Antibody Fv variants against small ribosomal subunit protein uS10

Target, small ribosomal subunit protein uS10: MSKLNIKVKGFDHSLVEQAAKKIYTVAKSAGAEKVSGPIPLPTKRDEVTILRSVHVNKKSREQFESRTHQRLVVITNPSAETQDKLNRLELPAGVDIQVKVK

Starting Fv, numbered sequentially along each chain: VH: QVQLVQSGAEVKKPGASVKVSCKASGYTFTFYFMHWVRQAPGQGLEWMGYISLLSGDTKYAQNFQDRVTMTRDTSISTAYMELSRLRSDDTAVYYCARLGSLTGSSSTRDYWGQGTTVTVSS VL: DIVMSQSPSSLSASVGDRVTITCKSSQSIYDSLLGKNDLAWYQQKPGKSPKLLIYWASSRASGVPDRFSGSGSGTDFTLTISSLQPEDFATYYCQQGYSGITFGQGTKLEIK

The predicted pose of the binder on its target:
Amino acid sequence: MSKLNIKVKGFDHSLVEQAAKKIYTVAKSAGAEKVSGPIPLPTKRDEVTILRSVHVNKKSREQFESRTHQRLVVITNPSAETQDKLNRLELPAGVDIQVKVK
Amino acid sequence: QVQLVQSGAEVKKPGASVKVSCKASGYTFTFYFMHWVRQAPGQGLEWMGYISLLSGDTKYAQNFQDRVTMTRDTSISTAYMELSRLRSDDTAVYYCARLGSLTGSSSTRDYWGQGTTVTVSS
Amino acid sequence: DIVMSQSPSSLSASVGDRVTITCKSSQSIYDSLLGKNDLAWYQQKPGKSPKLLIYWASSRASGVPDRFSGSGSGTDFTLTISSLQPEDFATYYCQQGYSGITFGQGTKLEIK
Repeated sequence: MSKLNIKVKGFDHSLVEQAAKKIYTVAKSAGAEKVSGPIPLPTKRDEVTILRSVHVNKKSREQFESRTHQRLVVITNPSAETQDKLNRLELPAGVDIQVKVK
Repeated sequence: QVQLVQSGAEVKKPGASVKVSCKASGYTFTFYFMHWVRQAPGQGLEWMGYISLLSGDTKYAQNFQDRVTMTRDTSISTAYMELSRLRSDDTAVYYCARLGSLTGSSSTRDYWGQGTTVTVSS
Repeated sequence: DIVMSQSPSSLSASVGDRVTITCKSSQSIYDSLLGKNDLAWYQQKPGKSPKLLIYWASSRASGVPDRFSGSGSGTDFTLTISSLQPEDFATYYCQQGYSGITFGQGTKLEIK
């Protein structure tokens, strides 16, 4: 038994949701037996603090953050057709895909 | 960063077999298919078949069905193509290729090995 | 098997010319699940591996100059180079991926 874990990541939550839904739909339509998700994963938050002045004043600090939205689709025992259709699928720019086989 | 590195050139006599290797790096090897394509001197591209690196299932072009065997070793990320009962018209460059990819921000959809020259002569 | 027929087999052109290469499939290669025609165009220079130019009939691969464009649907497809450059002299192949893989016989583009 094998599982494909497909993680969709990006800064635009709408694109991440759209891409994850597309992966789910294509896998189901290509005859995948069991498809789970899209499962929301914790948003990754990166924060950077920048001092504005050589003479440090704590009130003059700036903080910046970025958020990486994540969704997971799990496909159990993918057929060759499911693999083929997923390999041919085009997703919008601005999402990053990580695939793990378990 | 994805690379497909093939084994070196081979010279064979008619009736022998040749086994070409294709080592992959820089991606999740087992998710994809590996295709094999050959090109005789001065000729076009000829698809030989594929192997699912996930399942090991193969599909061969009709012309090669009785002479080709495609295998993989997932522990070393390597695919193999063996062609038996070689003839002089099997002289060609043999390519492994990963065709198509699931991509959101990735730029490249195809990756080709550098090619392996196989010469069959008496 | 799906047969891919390219035209012309060879072509002579000058730098700056607009070049058109056609490819016909023996049957439709439209994939209704993906909503795309499974047609790719490759460029190959002597001694080198093929390089993808166009996939899904009209999508340019990454790093491919915008002078390359693809069009067509169903069975009839076209690769166009809008302003030919010296580095574009090569052999071009169409490829269907709808049912197995089939390449066209190639079109050799030469400097006039």

Nothing here is measured; all structures and binding effects are computational predictions.

Candidate 1, with heavy T28F/L102M/S105W, should bind about as avidly as the starting design, which remains the baseline. Heavy Phe28 and Trp105 trade hydrogen bonds to the target backbone for nonpolar contact around target Val99. Heavy Leu102 lies among target Ile6, Leu86, Leu89, Leu91 and Ile97, whereas methionine rests on target Asn87. The new aromatic packing may offset these losses.

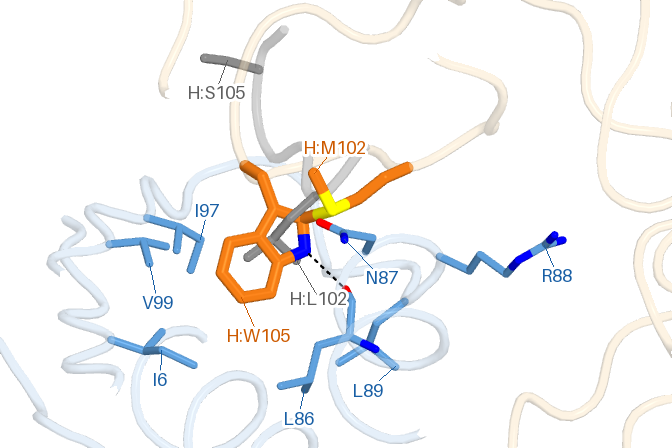
Heavy L102M/S105W near target Ile6, Asn87 and Ile97, with the old binder laid onto the new pose, old side chains gray, new ones orange and target residues blue. In every panel, a dashed line is a polar contact in that particular model; only those that persist from model to model count as bonds in the text.

Once heavy F31I/L54S and light L33F are introduced, candidate 2 is predicted to bind far more loosely. In the baseline, heavy Phe31 covers target Leu4 and Val99, heavy Leu54 meets target Pro78 and Val101, and light Leu33 lies against target Ser29. Disturbing these contacts together may be too costly, but the variant has no reliable pose to inspect.

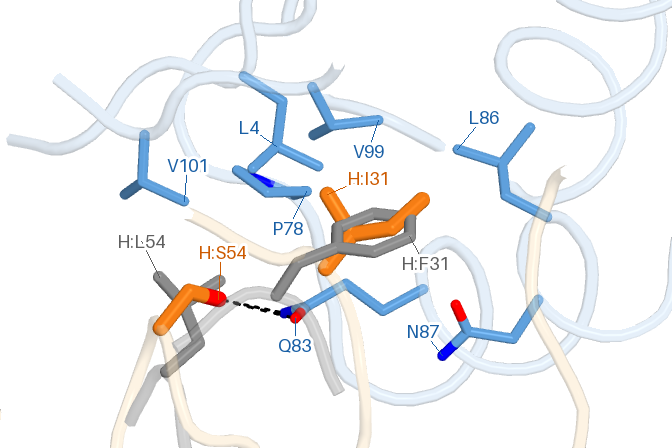
Heavy F31I/L54S with target Leu4, Pro78, Gln83 and Val99.

With heavy L102F/T103G in place, candidate 3 is predicted to outbind the baseline. In CDR-H3, the ring of heavy Phe102 keeps most of leucine's partners and also reaches target Ile23 and Val99. Heavy Gly103 forms a backbone hydrogen bond with target Leu91, which threonine only grazes. Fuller packing and a more flexible loop may both contribute, and the pair is carried forward.

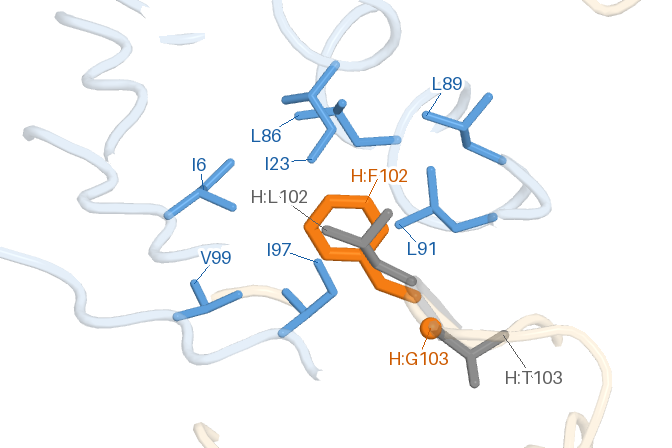
Heavy L102F/T103G among target Ile6, Ile23, Leu91 and Val99.

Predicted affinity for candidate 4, heavy L54D/F102S, is compromised. Heavy Asp54 loses leucine's contact with target Pro78 and Gln83, heavy Ser102 leaves the target's hydrophobic cluster, and the pose changes. Small polar side chains are probably poor replacements on these largely nonpolar surfaces.

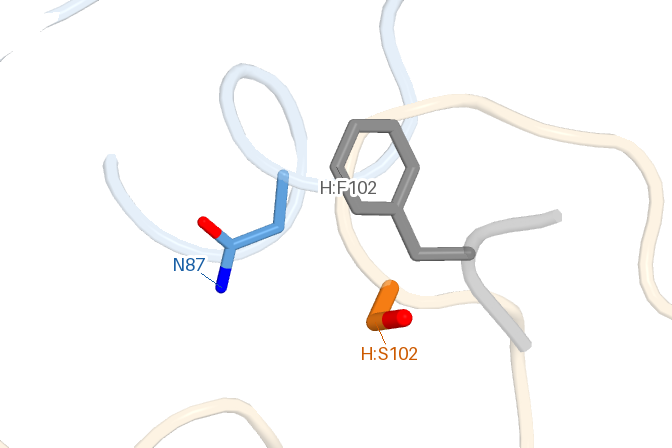
Heavy F102S near target Asn87, with the old binder laid onto the new pose.

Candidate 5, with heavy F31R/Y32I and light Y98E, should bind far less avidly than the baseline. The substitutions remove the heavy Phe31 ring from target Leu4, Leu86 and Val99, and the heavy Tyr32 ring from target Asn87; light Tyr98 has little contact to lose. A charge beside the nonpolar patch is a plausible penalty, though no dependable pose confirms it.

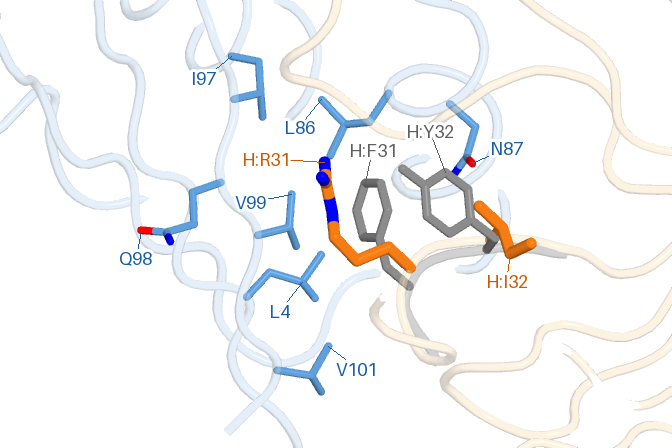
Heavy F31R/Y32I laid onto the earlier pose, near target Leu4, Asn87 and Val99.

Once heavy F31L/F33P and light G97S are introduced, candidate 6 is predicted to bind far more tightly. Heavy Leu31 packs against target Val99 and Val101, while the compact heavy Pro33 keeps contact with target Gln83 and Asp84. Light Ser97 moves its backbone hydrogen bond from target Arg88 to Lys85. Smaller CDR-H1 side chains may let the target helix settle better, since heavy Thr30 and His35 gain hydrogen bonds to it, although heavy Thr28 and Gly103 lose theirs elsewhere. All three substitutions enter the baseline.

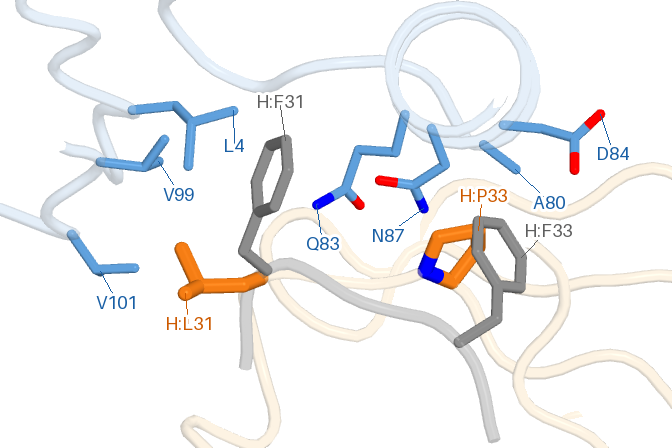
Heavy F31L/F33P beside target Gln83, Asp84, Val99 and Val101.

With heavy S55R/S101A/F102L in place, candidate 7 is expected to underperform the baseline by a wide margin. Heavy Arg55 shifts its hydrogen bond from the backbone of target Pro78 to Asn77, heavy Ala101 keeps its backbone bond, and heavy Leu102 falls short of target Val99. Heavy His35 also lets go of target Asp84. Reduced packing may contribute, but these modest changes do not fully explain so large a drop.

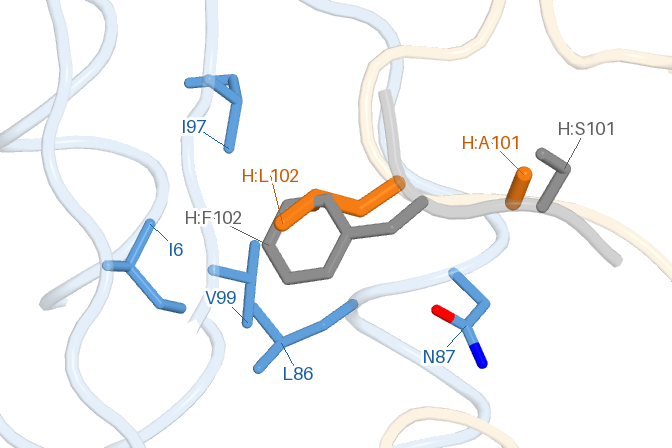
Heavy S101A/F102L near target Ile6, Leu86, Asn87 and Val99.

For candidate 8, heavy P33N/F102L with light L34F, computed affinity is reduced. Heavy Asn33 exchanges proline's packing on target Gln83 and Asp84 for a bond to the backbone of target Ala80. Heavy Leu102 misses target Ile6 and Ile97, again covering less than phenylalanine. Light Phe34 reaches target Val26 and Lys85, apparently without making up the difference.

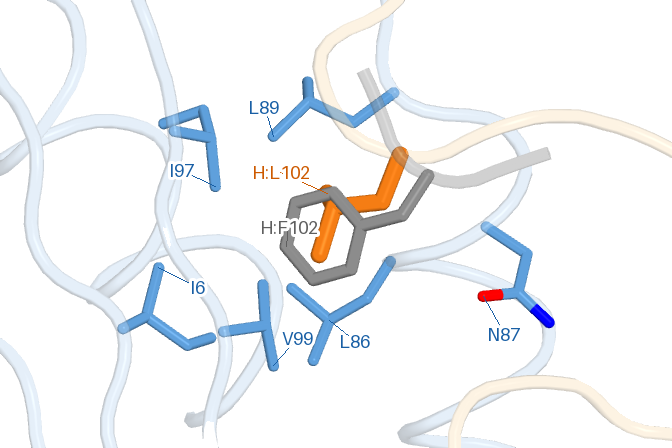
Heavy F102L with target Ile6, Leu86, Ile97 and Val99.

Candidate 9, with heavy Y32H and light W56D/Q95A, should bind less avidly than the baseline. Light Trp56 in CDR-L2 lies against target Arg88 and Glu90; aspartate removes that broad surface and puts a negative charge near the glutamate, which probably repels it. Heavy His32 only brushes target Asn87, and light position 95 has little contact either way.

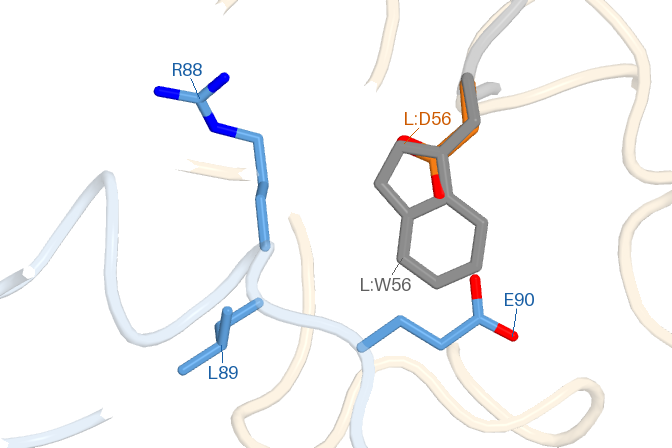
Light W56D beside target Arg88, Leu89 and Glu90.

Once heavy L53I and light Y98L/I101Y are introduced, candidate 10 is predicted to bind more tightly. Light Ile101 in CDR-L3 hardly reaches the target, whereas tyrosine hydrogen-bonds to target Asp84 and Arg88. Light Asp38 gains a salt bridge to that arginine, while heavy His35 loses its bond to the aspartate. Contacts at heavy 53 and light 98 are unchanged, so the tyrosine is the likeliest contributor, though it is not tested alone. This becomes the baseline.

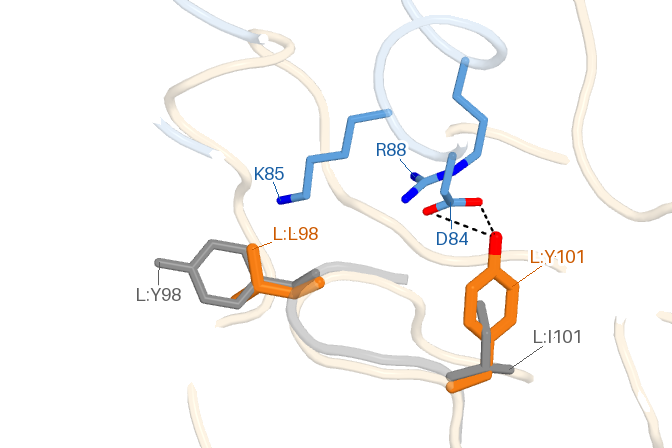
Light Y98L/I101Y with target Asp84, Lys85 and Arg88.

With heavy Y32F/R109K and light Y101I in place, candidate 11 is predicted to fall below the baseline. Heavy Phe32 still rests on target Asn87, and heavy position 109 has no lasting contact before or after. Restoring light Ile101 removes the bonds to target Asp84 and Arg88, and the light Asp38 salt bridge goes too, which supports a role for the tyrosine.

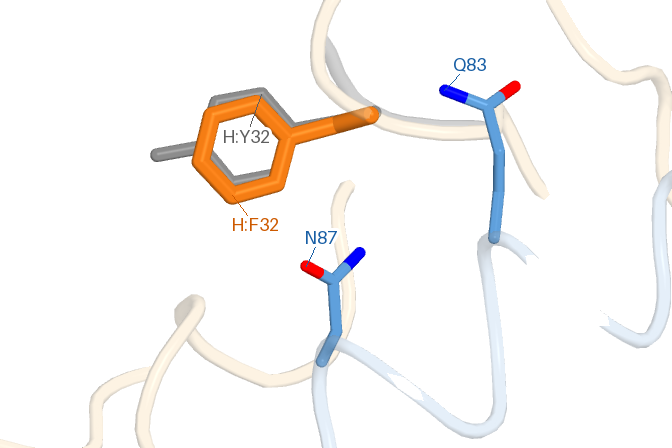
Heavy Y32F near target Gln83 and Asn87.

Modelled affinity for candidate 12, heavy P33S/G100N/S101A, is compromised. Heavy Ser33 only skims target Gln83 and Asp84, and heavy Ala101 lacks serine's backbone bond to target Arg88. Heavy Asn100 adds contact with target Asn87 and Arg88, but replacing glycine may alter how CDR-H3 presents its backbone.

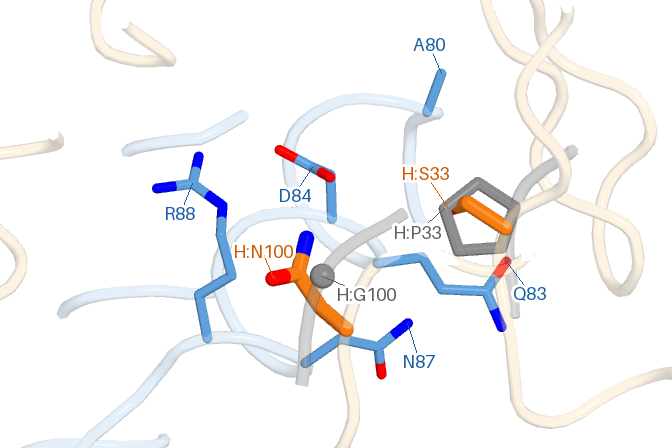
Heavy P33S/G100N along target Gln83, Asp84, Asn87 and Arg88.

Candidate 13, with heavy T58V/G104A and light L34D, should bind less avidly than the baseline. Both heavy positions stay at the fringe of the interface. Light Leu34 lies against target Lys85, Arg88 and Leu89, and aspartate keeps only the last. It gains a salt bridge to target Lys22, but lost packing and proximity to target Glu90 probably outweigh that.

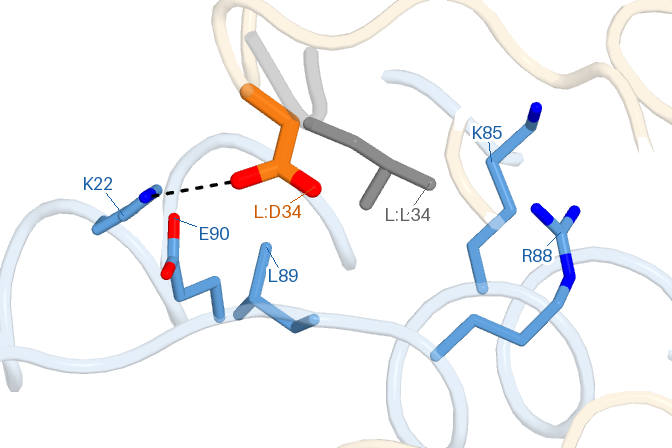
Light L34D among target Lys22, Lys85, Leu89 and Glu90.

Once light D38Q/L98W/Y101R is introduced, candidate 14 is expected to bind more loosely. Light Gln38 reduces the salt bridge with target Arg88 to a hydrogen bond, and light Trp98 loses the backbone bond to target Lys85. Light Arg101 pairs with target Asp84 but also approaches target Arg88. A neutral hydroxyl seems better suited to a site between opposite charges.

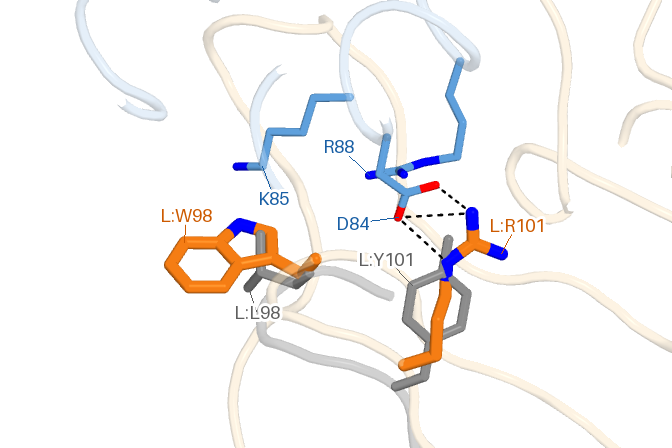
Light L98W/Y101R with target Asp84, Lys85 and Arg88.

With heavy Y32N/P33H/G103H in place, candidate 15 is predicted to underperform the baseline. Heavy Asn32 gives up most of tyrosine's contact with target Asn87, and heavy position 103 stays marginal. Heavy His33 adds a bond to the backbone of target Ala80, yet heavy Thr30 and Leu31 lose their backbone bonds to the helix, suggesting a less well seated CDR-H1.

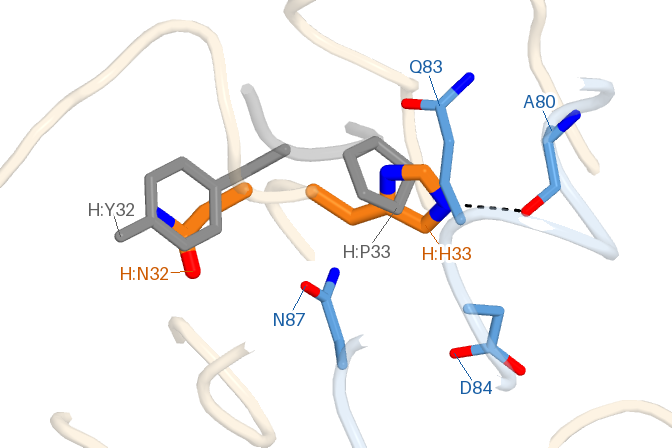
Heavy Y32N/P33H beside target Ala80, Gln83, Asp84 and Asn87.

For candidate 16, heavy P33Y with light K36G, predicted affinity is severely compromised. Light Gly36 cannot replace lysine's packing and salt bridge with target Glu90. Heavy Tyr33 gains a hydrogen bond to target Asp84, but heavy Leu31 and Tyr32 lose their hold on target Asn87. The missing charge pair, the bulkier ring or both could be responsible.

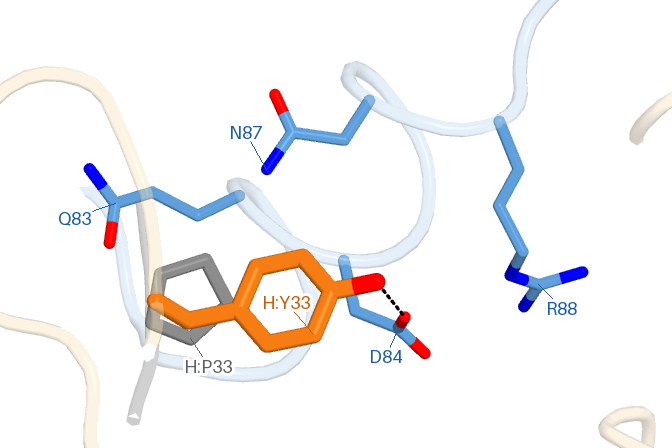
Heavy P33Y near target Gln83, Asp84 and Asn87.

Candidate 17, with heavy P33Q and light K36N/S97W, should bind less avidly than the baseline. Heavy Gln33 keeps proline's partners. Light Asn36 offers target Glu90 a hydrogen bond in place of a salt bridge, and light Trp97 leans on target Arg88 without serine's hydrogen bonds. Weaker pairing with these charged residues is a likely cost.

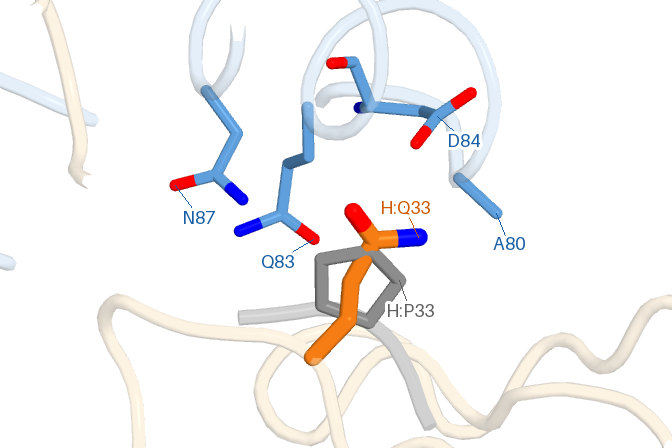
Heavy P33Q with target Ala80, Gln83, Asp84 and Asn87.

Once heavy Y32I/Y50R/L54M is introduced, candidate 18 is predicted to bind far more loosely. Heavy Arg50 adds a salt bridge to target Asp84, and heavy Met54 keeps leucine's packing but loses its backbone bond to target Ser2. Heavy Ile32 scarcely meets target Asn87, and heavy Leu31 loses its bonds to target Gln83 and Asn87. The new charge pair apparently cannot compensate for a loosened CDR-H1.

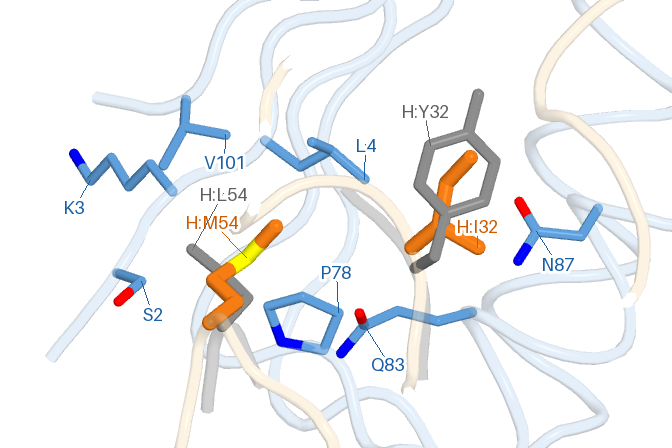
Heavy Y32I/L54M near target Ser2, Leu4, Pro78 and Asn87.

The best design overall is candidate 10, which carries heavy F31L/F33P/L53I/L102F/T103G and light G97S/Y98L/I101Y and is predicted to bind far more tightly than the start.

Its sequence: VH: QVQLVQSGAEVKKPGASVKVSCKASGYTFTLYPMHWVRQAPGQGLEWMGYISILSGDTKYAQNFQDRVTMTRDTSISTAYMELSRLRSDDTAVYYCARLGSFGGSSSTRDYWGQGTTVTVSS VL: DIVMSQSPSSLSASVGDRVTITCKSSQSIYDSLLGKNDLAWYQQKPGKSPKLLIYWASSRASGVPDRFSGSGSGTDFTLTISSLQPEDFATYYCQQSLSGYTFGQGTKLEIK

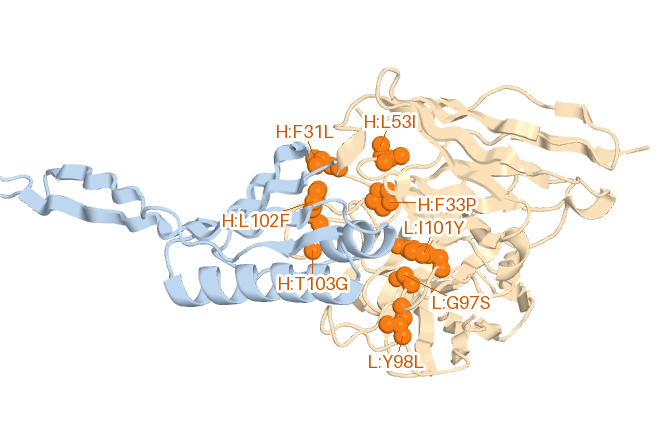
The whole final complex, with the target pale blue, the binder pale orange and side chains that differ from the start as orange spheres.

The predictions favor a binder that fits closely along the target helix from Ala80 to Arg88 and covers the nonpolar surface beside it. Because substitutions come in groups, each positional preference is an inference. On the heavy chain, they favor Leu31 against target Val99 and Val101, Tyr32 on target Asn87, compact Pro33 at target Gln83 and Asp84, and hydrophobic Leu54 near target Leu4 and Pro78. Heavy Phe102 beside Gly103 is also preferred, although the ring's packing varies between models and its only steady contact in the final one is a backbone bond to target Asn87.

On the light chain, the predictions favor complementary charges: Asp31 for target Lys85, Asp38 for target Arg88 and Lys36 for target Glu90. Light Ser97 and Tyr101 supply neutral hydrogen bonds around target Arg88, while light Leu34 and Trp56 provide packing. The changes to avoid are polar or charged residues on the nonpolar patches, acids near target Glu90, a positive charge near target Arg88, and substitutions that gain a local contact at the expense of CDR-H1's backbone bonds to the helix.